Side-chain replacements in a nanobody against NusB

The nanobody covers a largely helical surface of the transcription antitermination protein NusB from Piscirickettsiaceae, where aromatic and aliphatic side chains lie among glutamines, acidic residues and short loops. Every structure and outcome here is computed, and none has been tested at the bench.

Target sequence: MKVNPNLSHRTLARQLAIQSLYQHEIAGTPWIELERQAMERPEFDKIDQNLYRNAVRYITAHRDELDAFYKPYLDRAFSLIDPIERSILRLGTWELTQTPEVPYRTVIDEAVELAKDFGAEESYKYINAVLDKVAEQVRQAEKAASNH

Starting nanobody: QVQLQESGGGLVQAGGSLRLSCAASGRTFSIIAYGWFRQAPGKEREFVATIFWKSGFTYYTDSVKGRFTISRDNAKNTVYLQMNSLKPDDTAVYYCAARVSSRGGDSEEELMDYWGQGTQVTVSS

Computed backbone of the complex, before any changes:
């Protein structure tokens, strides 16, 4: 049994972001309504609100562009990837491409934890492998330096 | 490989409450999410609510938000839909559904792999 009593404000923001992104894809809810609904949640005061807002606003506006980064590394057709897994991949890809101040390993580790909480038993391995390939493309200098 | 059995439907007056149950059996370990759907006479089946089994993440269609609550009981392998402040427009056959990951789709209905037989809810004015 896993206990997460003291999740960081940033981790909580990522959790809420993938829930909103899932709703966006499945129900077509626009970003402004996603944000309004999120602000009504009692835990909203405990999250990194800037991370949440920046992620949801960017990802809903640039979904196809973000998908192009990770699609080449999928092991199956994009249409067969579960929407919750797509949401995790999009958030991870957004962080890798748009928030260079966050270490790529942190981005991938957080995405793996999301996959453990929301996805199927083995999906975290898949998420890790795909995002590692994205990091090889968009974080080359950082990955080269970390090998030292 | 998964069987779903709904119960708890019936006749209720507007403003009243009902709790629907969905007992899951079979190979439930692979299920990542359960959902409730409804179909009114002459209309297409529509999404009502979903719950992700491990995380407890829930979301609802707009027309039921604040009135309906989806929940789970891990020990009984059972999903519930608590329906409060019922309106005549809530009259429908309610279906429980479940899904595994790796199945694609563009809607909650398309994602679902297993369906119950449905339970009738009738809300009188």
């Amino acid at each position: 049994m896993k206990v997460n009593p003291n999740l960081s404000h940033r981790t909580l923001a990522r959790q809420l972001a993938i829930q909103s992104l899932y709703q966006h894809e499945i129900a077509g809810t626009p970003w402004i309504e996603l944000e309004r609904q999120a602000m009504e949640r009692p835990e909203f005061d405990k999250i990194d609100q800037n991370l949440y807002r920046n992620a949801v606003r960017y990802i809903t506006a640039h979904r196809d562009e973000l998908d192009a980064f990770y699609k080449p590394y999928l092991d199956r057709a994009f249409s067969l990837i579960d929407p919750i897994e797509r949401s995790i991949l999009r958030l991870g890809t957004w962080e890798l491409t748009q928030t260079p101040e966050v270490p790529y390993r942190t981005v991938i580790d957080e995405a793996v934890e999301l996959a453990k909480d929301f996805g199927a038993e083995e999906s975290y391995k898949y998420i890790n492998a795909v995002l590692d390939k994205v990091a090889e493309q968009v974080r080359q200098a950082e990955k080269a330096a970390s090998n030292h | 490989q998964v069987q779903l059995q709904e119960s708890g439907g019936g006749l209720v007056q507007a403003g009243g409450s009902l709790r629907l149950s969905c007992a899951a059996s079979g190979r439930t370990f692979s299920i990542i999410a359960y959902g409730w759907f409804r179909q009114a006479p002459g209309k297409e089946r529509e999404f009502v609510a979903t719950i992700f089994w491990k995380s407890g993440f829930t979301y609802y269609t707009d027309s039921v938000k604040g009135r309906f609550t989806i929940s789970r009981d891990n020990a009984k392998n059972t999903v519930y839909l608590q329906m409060n402040s019922l309106k005549p427009d809530d009259t429908a056959v309610y279906y429980c559904a479940a899904r595994v990951s790796s199945r694609g789709g563009d809607s909650e209905e398309e994602l679902m792999d297993y369906w119950g037989q449905g339970t009738q809810v009738t809300v009188s004015s």

Residues are numbered sequentially along each chain, not by an antibody scheme. All replacements are in the nanobody, whose binding loops are CDR1, CDR2 and CDR3. Each mutant is made from and compared with the incumbent, the best design so far.

1. Ser55Ala removes the hydroxyl from a CDR2 residue resting on target Phe118. The mutant is predicted to bind more tightly and becomes the incumbent. Ala55 packs against target Asp117 as well as Phe118 and forms a backbone-to-backbone hydrogen bond with Asp117. A small nonpolar side chain probably lets the loop settle closer.

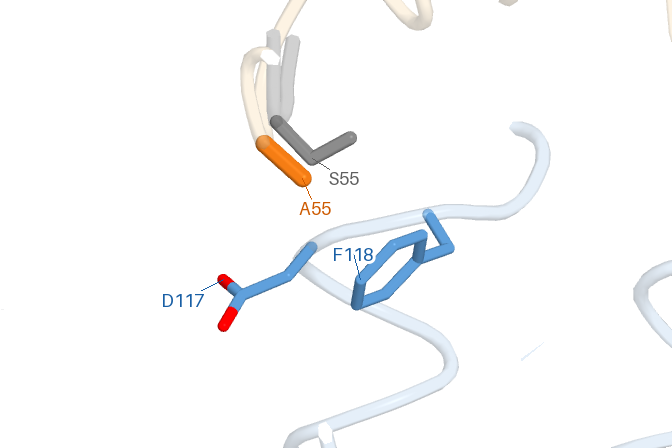
Ser55Ala, with the old side chain in gray, the new one in orange, and target Asp117 and Phe118 in blue. These views use one predicted model apiece and draw its polar contacts as dashes; a bond that most other predictions lack is treated as absent in the text.

2. Gly104Leu adds a side chain where CDR3 grazes target Ser79, Leu80 and Ile81. By the model, this mutant is far less likely to bind. No reliable pose emerges; the loop may need glycine's flexibility or lack room for leucine.

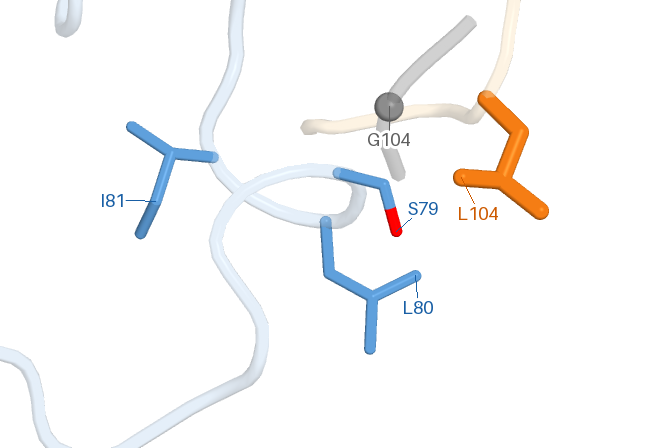
Gly104Leu beside target Ser79, Leu80 and Ile81.

3. Lys54Tyr + Ala55Val alters neighbors in CDR2. Lys54 hydrogen-bonds to the backbone of target Lys116 and leans on Asp117, while Ala55 meets target Asp117 and Phe118. The pair is predicted to be severely damaging. The nanobody cannot be placed with confidence, and the loss of lysine's amine cannot be separated from valine's added bulk.

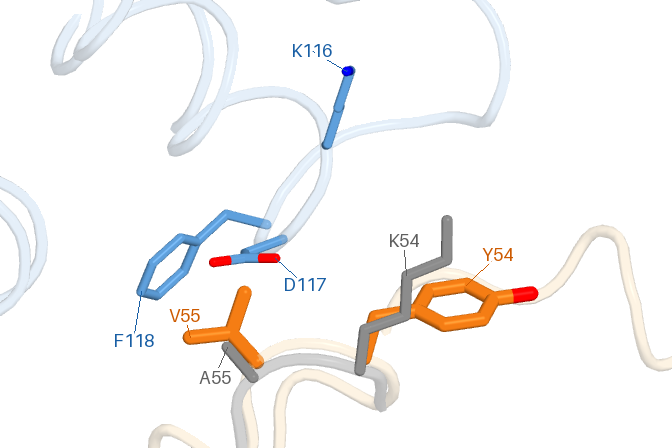
Lys54Tyr + Ala55Val laid onto the earlier design's pose, with target Lys116, Asp117 and Phe118.

4. Arg103Val replaces a CDR3 residue that only brushes target Leu80. It is expected to reduce affinity, even though Val103 packs against Leu80 and nanobody Ser102 gains a backbone hydrogen bond to target Asp82. The contacts do not explain the loss; perhaps this position prefers a flexible, charged side chain.

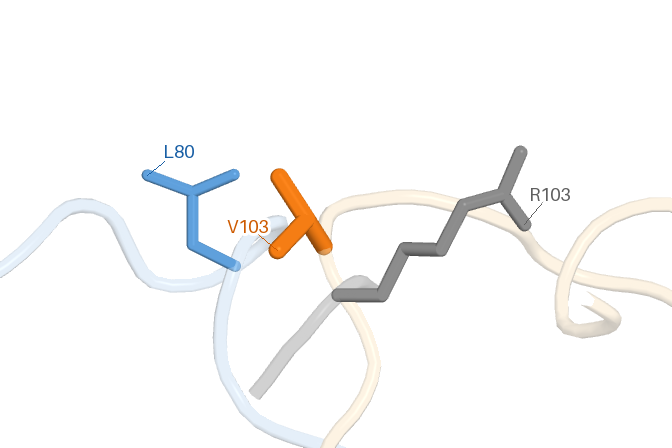
Arg103Val next to target Leu80.

5. Phe52Tyr + Leu111Asp adds polarity at two nonpolar contacts: Phe52 of CDR2 sits against target Tyr22, Ile84 and Phe118, and Leu111 of CDR3 against target Pro83. The mutant is predicted to bind far more weakly and has no dependable pose. Burying either a hydroxyl or a carboxylate without a partner could be responsible.

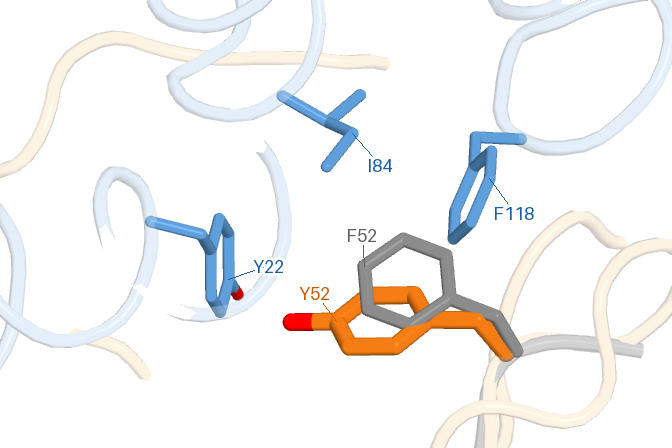
Phe52Tyr laid onto the earlier design's pose, with target Tyr22, Ile84 and Phe118.

6. Phe57Trp enlarges a CDR2 ring lying on target Gln19, Tyr22 and Phe118. The replacement is expected to enhance affinity and is carried forward. Trp57 keeps those contacts, reaches target Met1 and hydrogen-bonds to Gln19, while nanobody Ser101 now packs against target Asp82. The indole likely helps by offering both a broader face and an NH donor.

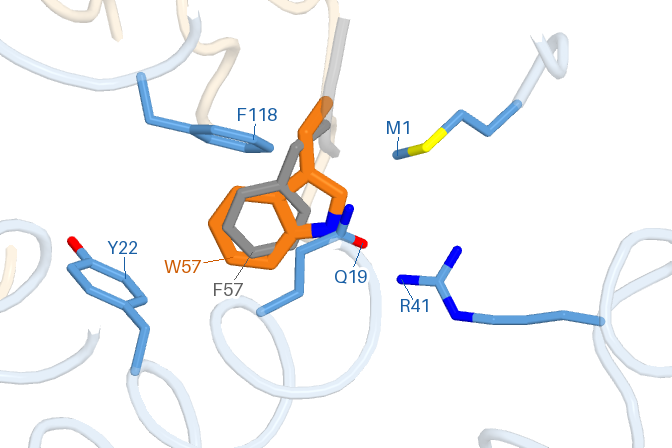
Phe57Trp among target Met1, Gln19, Tyr22, Arg41 and Phe118.

7. Phe52Leu + Ser102Ala + Leu111Ile changes the ring against target Tyr22, Ile84 and Phe118, a CDR3 serine skimming target Leu80, and the leucine on target Pro83. The model finds this combination much less likely to bind. It yields no trustworthy pose. Poorer nonpolar packing is plausible, but no single replacement can be blamed.

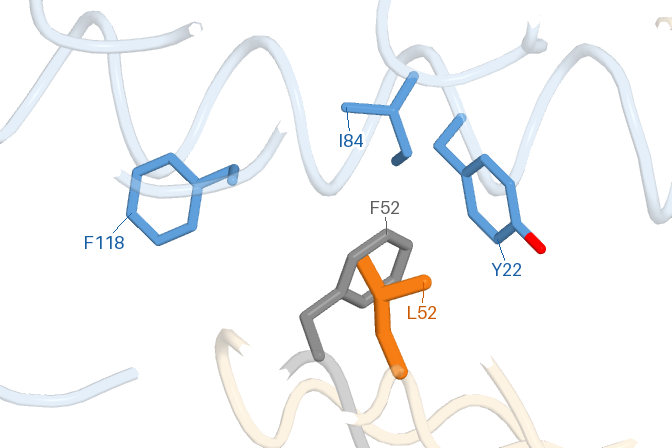
Phe52Leu with target Tyr22, Ile84 and Phe118.

8. Phe29Ser + Arg103Lys acts at the rim, where Phe29 of CDR1 just reaches target Glu121 and Arg103 now grazes target Asp82. The pair is predicted to be advantageous, and both join the incumbent. Ser29 still only brushes Glu121, and Lys103 lightly touches target Leu80, so the contacts reveal neither the cause nor which replacement matters.

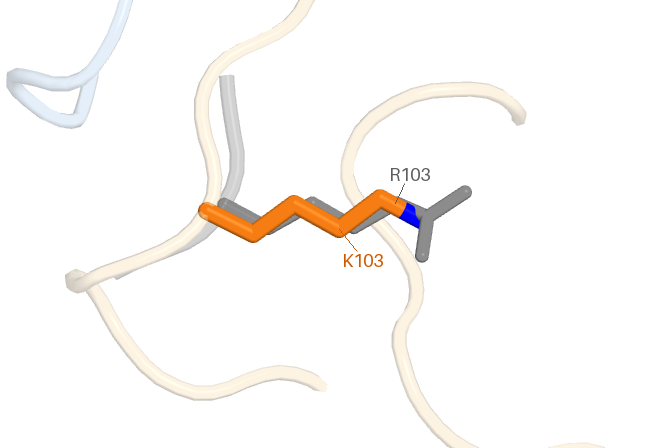
Arg103Lys, with no target residue near enough to draw.

9. Lys54Arg + Ser107Thr changes the lysine bonded to the backbone of target Lys116 and a CDR3 serine at the edge of target Ile26. Both together are predicted to be tolerated, with no clear gain, so the incumbent stays. Arg54 bonds to the backbones of target Lys116 and Gly119, as its multiple donors allow, while Thr107 has no lasting contact. An extra hydrogen bond evidently need not improve a design.

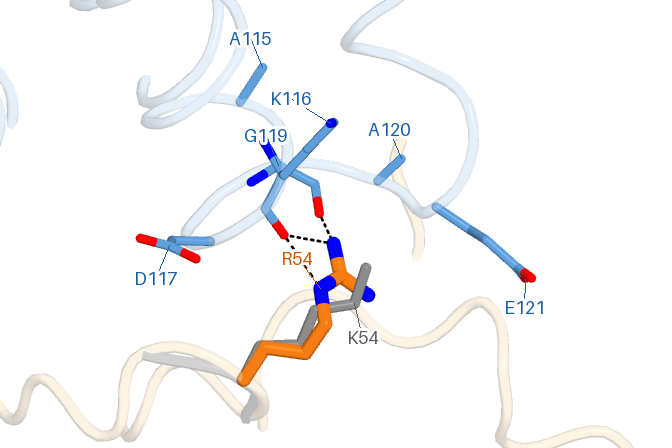
Lys54Arg near target Lys116, Asp117, Gly119 and their neighbors.

10. Tyr59Lys exchanges a CDR2 ring resting on target Gln23 for a charged chain. This is expected to reduce affinity sharply. Lys59 finds no stable partner, and nanobody Glu108 loses its packing against target Ile26, suggesting that the tyrosine helps seat more than its own loop.

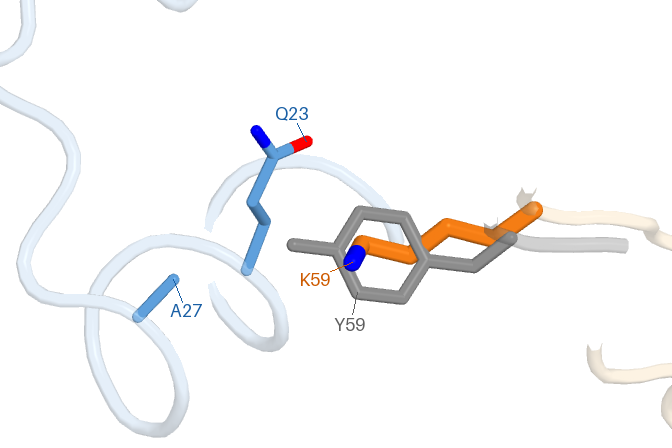
Tyr59Lys beside target Gln23 and Ala27.

11. Asp106Ser removes a charge from CDR3 where it skims target Ile26. The mutant is predicted to bind about as tightly as the incumbent and is not kept. Ser106 makes the same glancing contact, so the carboxylate probably contributes little.

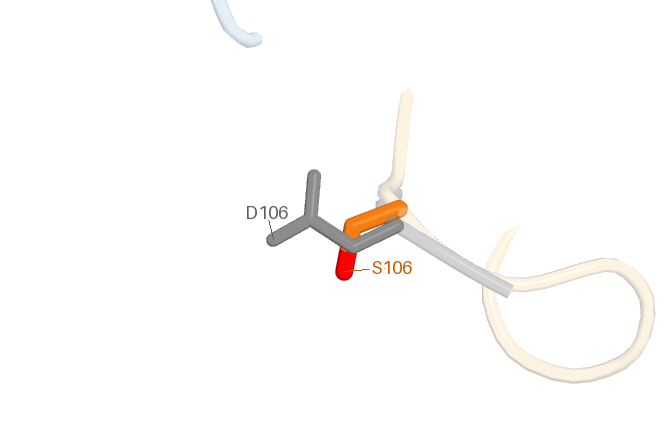
Asp106Ser, with no target residue close enough to show.

12. Ser101Ala + Gly104Asp alters two CDR3 residues. Ser101 packs against target Asp82 and hydrogen-bonds to Glu85, and Gly104 brushes target Ser79 and Leu80. The pair is predicted to be highly damaging. Ala101 keeps the packing but loses the bond, while Asp104 gains packing and a backbone hydrogen bond with Ser79, plus a salt bridge to target Arg86. Losing the Glu85 bond, glycine's flexibility or both may outweigh these additions.

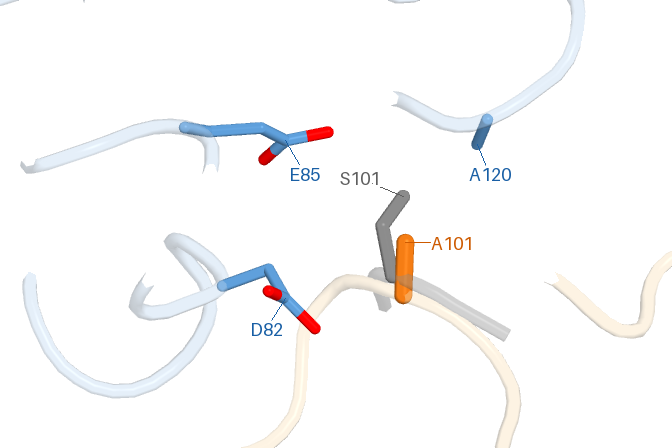
Ser101Ala with target Asp82, Glu85 and Ala120.

13. Lys54Tyr, now alone, replaces the donor to the backbone of target Lys116. Weaker binding is predicted. Tyr54 loses that bond and merely grazes target Asp117, probably because a rigid ring cannot reach as lysine does. The loss is milder than in mutant 3, hinting that Val55 added harm there, although the incumbents differ.

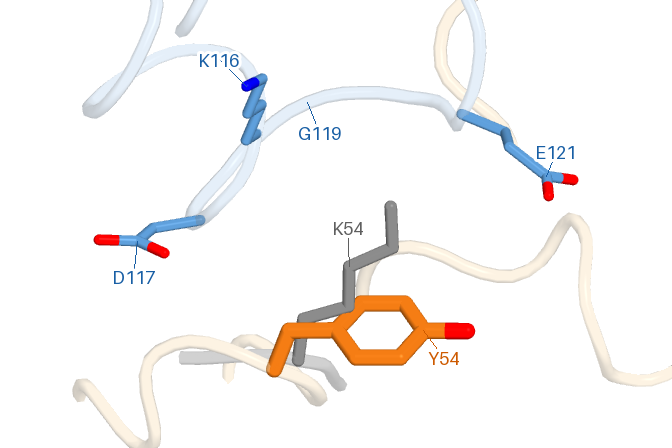
Lys54Tyr near target Lys116, Asp117, Gly119 and Glu121.

14. Phe52Tyr by itself adds a hydroxyl to the ring nestled among target Tyr22, Ile84 and Phe118. Binding becomes far less likely, by the model, and no convincing pose is found. The site seems to offer the hydroxyl either no room or no partner, which could suffice to explain mutant 5.

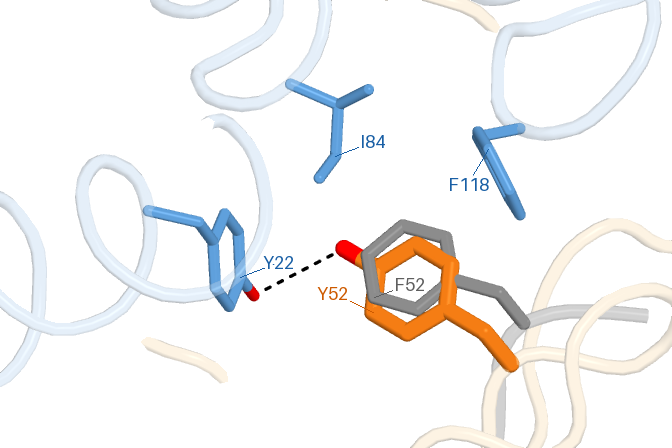
Phe52Tyr among target Tyr22, Ile84 and Phe118.

15. Tyr59Phe takes the hydroxyl off the ring lying on target Gln23. A large drop in affinity is expected. Yet Phe59 packs against target Gln19 and Gln23, and nanobody Asp106 gains a salt bridge to target Arg86. The contacts leave the drop unexplained, but together with mutant 10 it suggests a need for tyrosine itself.

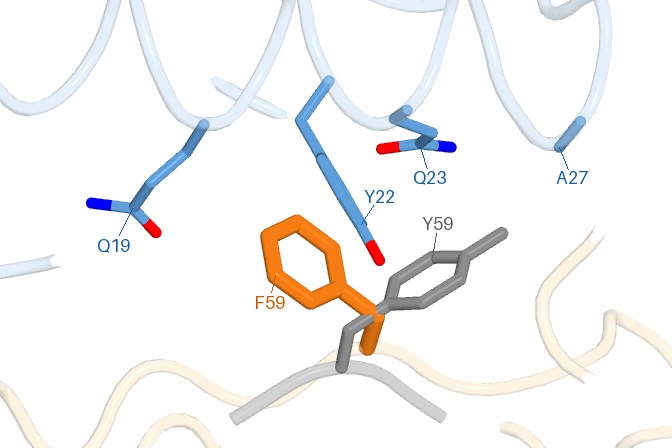
Tyr59Phe with target Gln19, Tyr22, Gln23 and Ala27.

16. Arg99Glu reverses the charge of a CDR3 residue that hydrogen-bonds to target Tyr22 and forms a salt bridge with target Asp82. The mutant is predicted to bind much more weakly, and its placement is uncertain. Glutamate presumably turns attraction to Asp82 into repulsion.

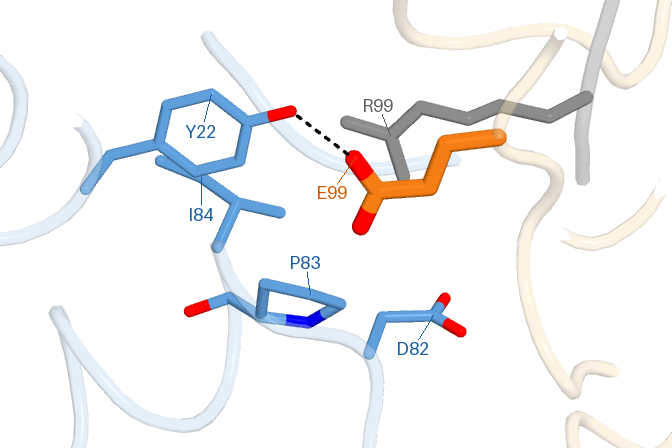
Arg99Glu beside target Tyr22, Asp82, Pro83 and Ile84.

17. Phe52Leu, on its own, removes the ring contacting target Tyr22, Ile84 and Phe118. It is predicted to be very damaging. Leu52 retains only Ile84; nanobody Ala55 loses its bond to target Asp117, and Trp57 loses its bond to target Gln19 and its packing on Tyr22. Nanobody Tyr59 and Arg99 now press on Tyr22, and Leu111 on target Ile26, without compensating. The phenyl ring appears to hold the surrounding CDR2 contacts in place.

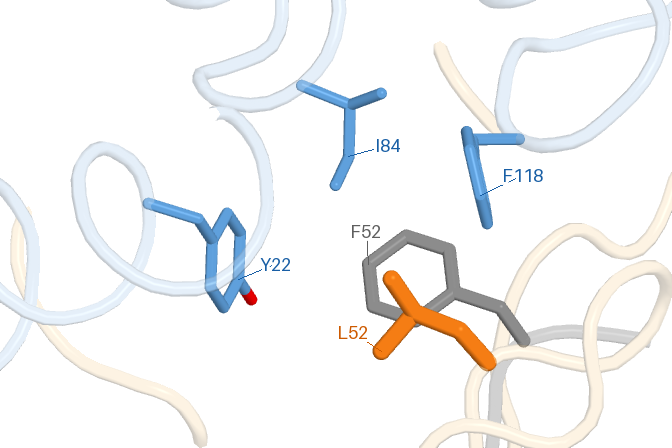
Phe52Leu facing target Tyr22, Ile84 and Phe118.

18. Lys54Arg + Thr58Ser + Ser101Thr changes the donor to target Lys116, a CDR2 threonine with no persistent contact, and the serine on target Asp82 and Glu85. The mutant is predicted to bind more tightly and becomes the incumbent. Arg54 bonds to the backbones of target Lys116 and Gly119 and packs against Asp117, Ser58 still lacks a steady partner, and Thr101 only grazes target Asp82 and Ala120. Elsewhere in the nanobody, Ser102 takes over the bond to Glu85, Lys103 gains a backbone bond to Asp82, Tyr59 reaches target Tyr22, and Ala55 loses its backbone bond to Asp117. Since mutant 9 also carries Arg54 without benefit, the gain may depend on the combination.

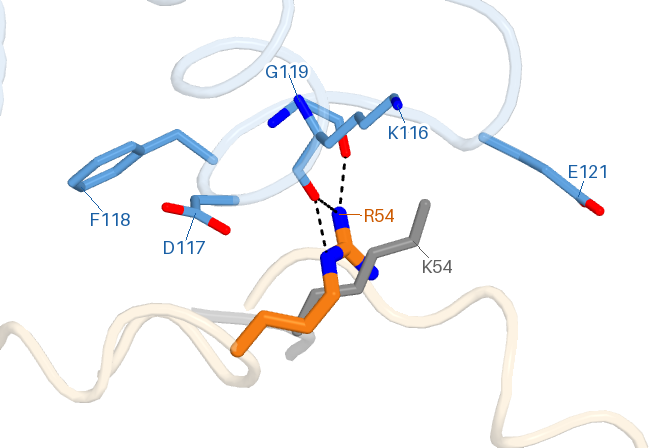
Lys54Arg with target Lys116, Asp117, Phe118, Gly119 and Glu121.

The best design is mutant 18, carrying Phe29Ser + Lys54Arg + Ser55Ala + Phe57Trp + Thr58Ser + Ser101Thr + Arg103Lys. It is predicted to bind far more tightly than the starting nanobody, through a confidently modelled interface.

Final nanobody: QVQLQESGGGLVQAGGSLRLSCAASGRTSSIIAYGWFRQAPGKEREFVATIFWRAGWSYYTDSVKGRFTISRDNAKNTVYLQMNSLKPDDTAVYYCAARVTSKGGDSEEELMDYWGQGTQVTVSS

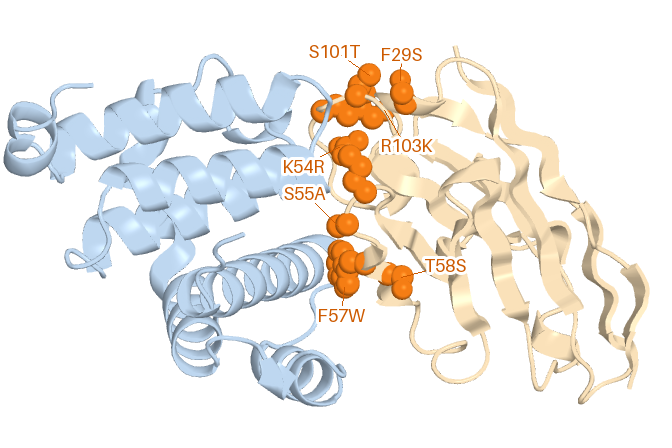
The final complex, with the target in pale blue, the nanobody in pale orange and side chains that differ from the start as orange spheres.

Against this target, the predictions favor an aromatic CDR2 core: phenylalanine at 52 against target Tyr22, Ile84 and Phe118, tryptophan at 57 bonding to target Gln19, and tyrosine at 59 on target Gln23. Beside it they favor a small alanine at 55 and a long, positive donor at 54 for the target backbone around Lys116. In CDR3 they favor arginine at 99 opposite target Asp82, a hydroxyl at 101 or 102 for target Glu85, a flexible basic residue at 103 and glycine at 104. Nanobody Ile32, Glu108 and Leu111 make the same contacts in the first and final designs, though none is tested alone. The predictions argue against adding a hydroxyl or losing the ring at 52, giving up tyrosine at 59, reversing the charge at 99, and placing tyrosine at 54, valine at 103 or bulk at 104, even where new contacts appear.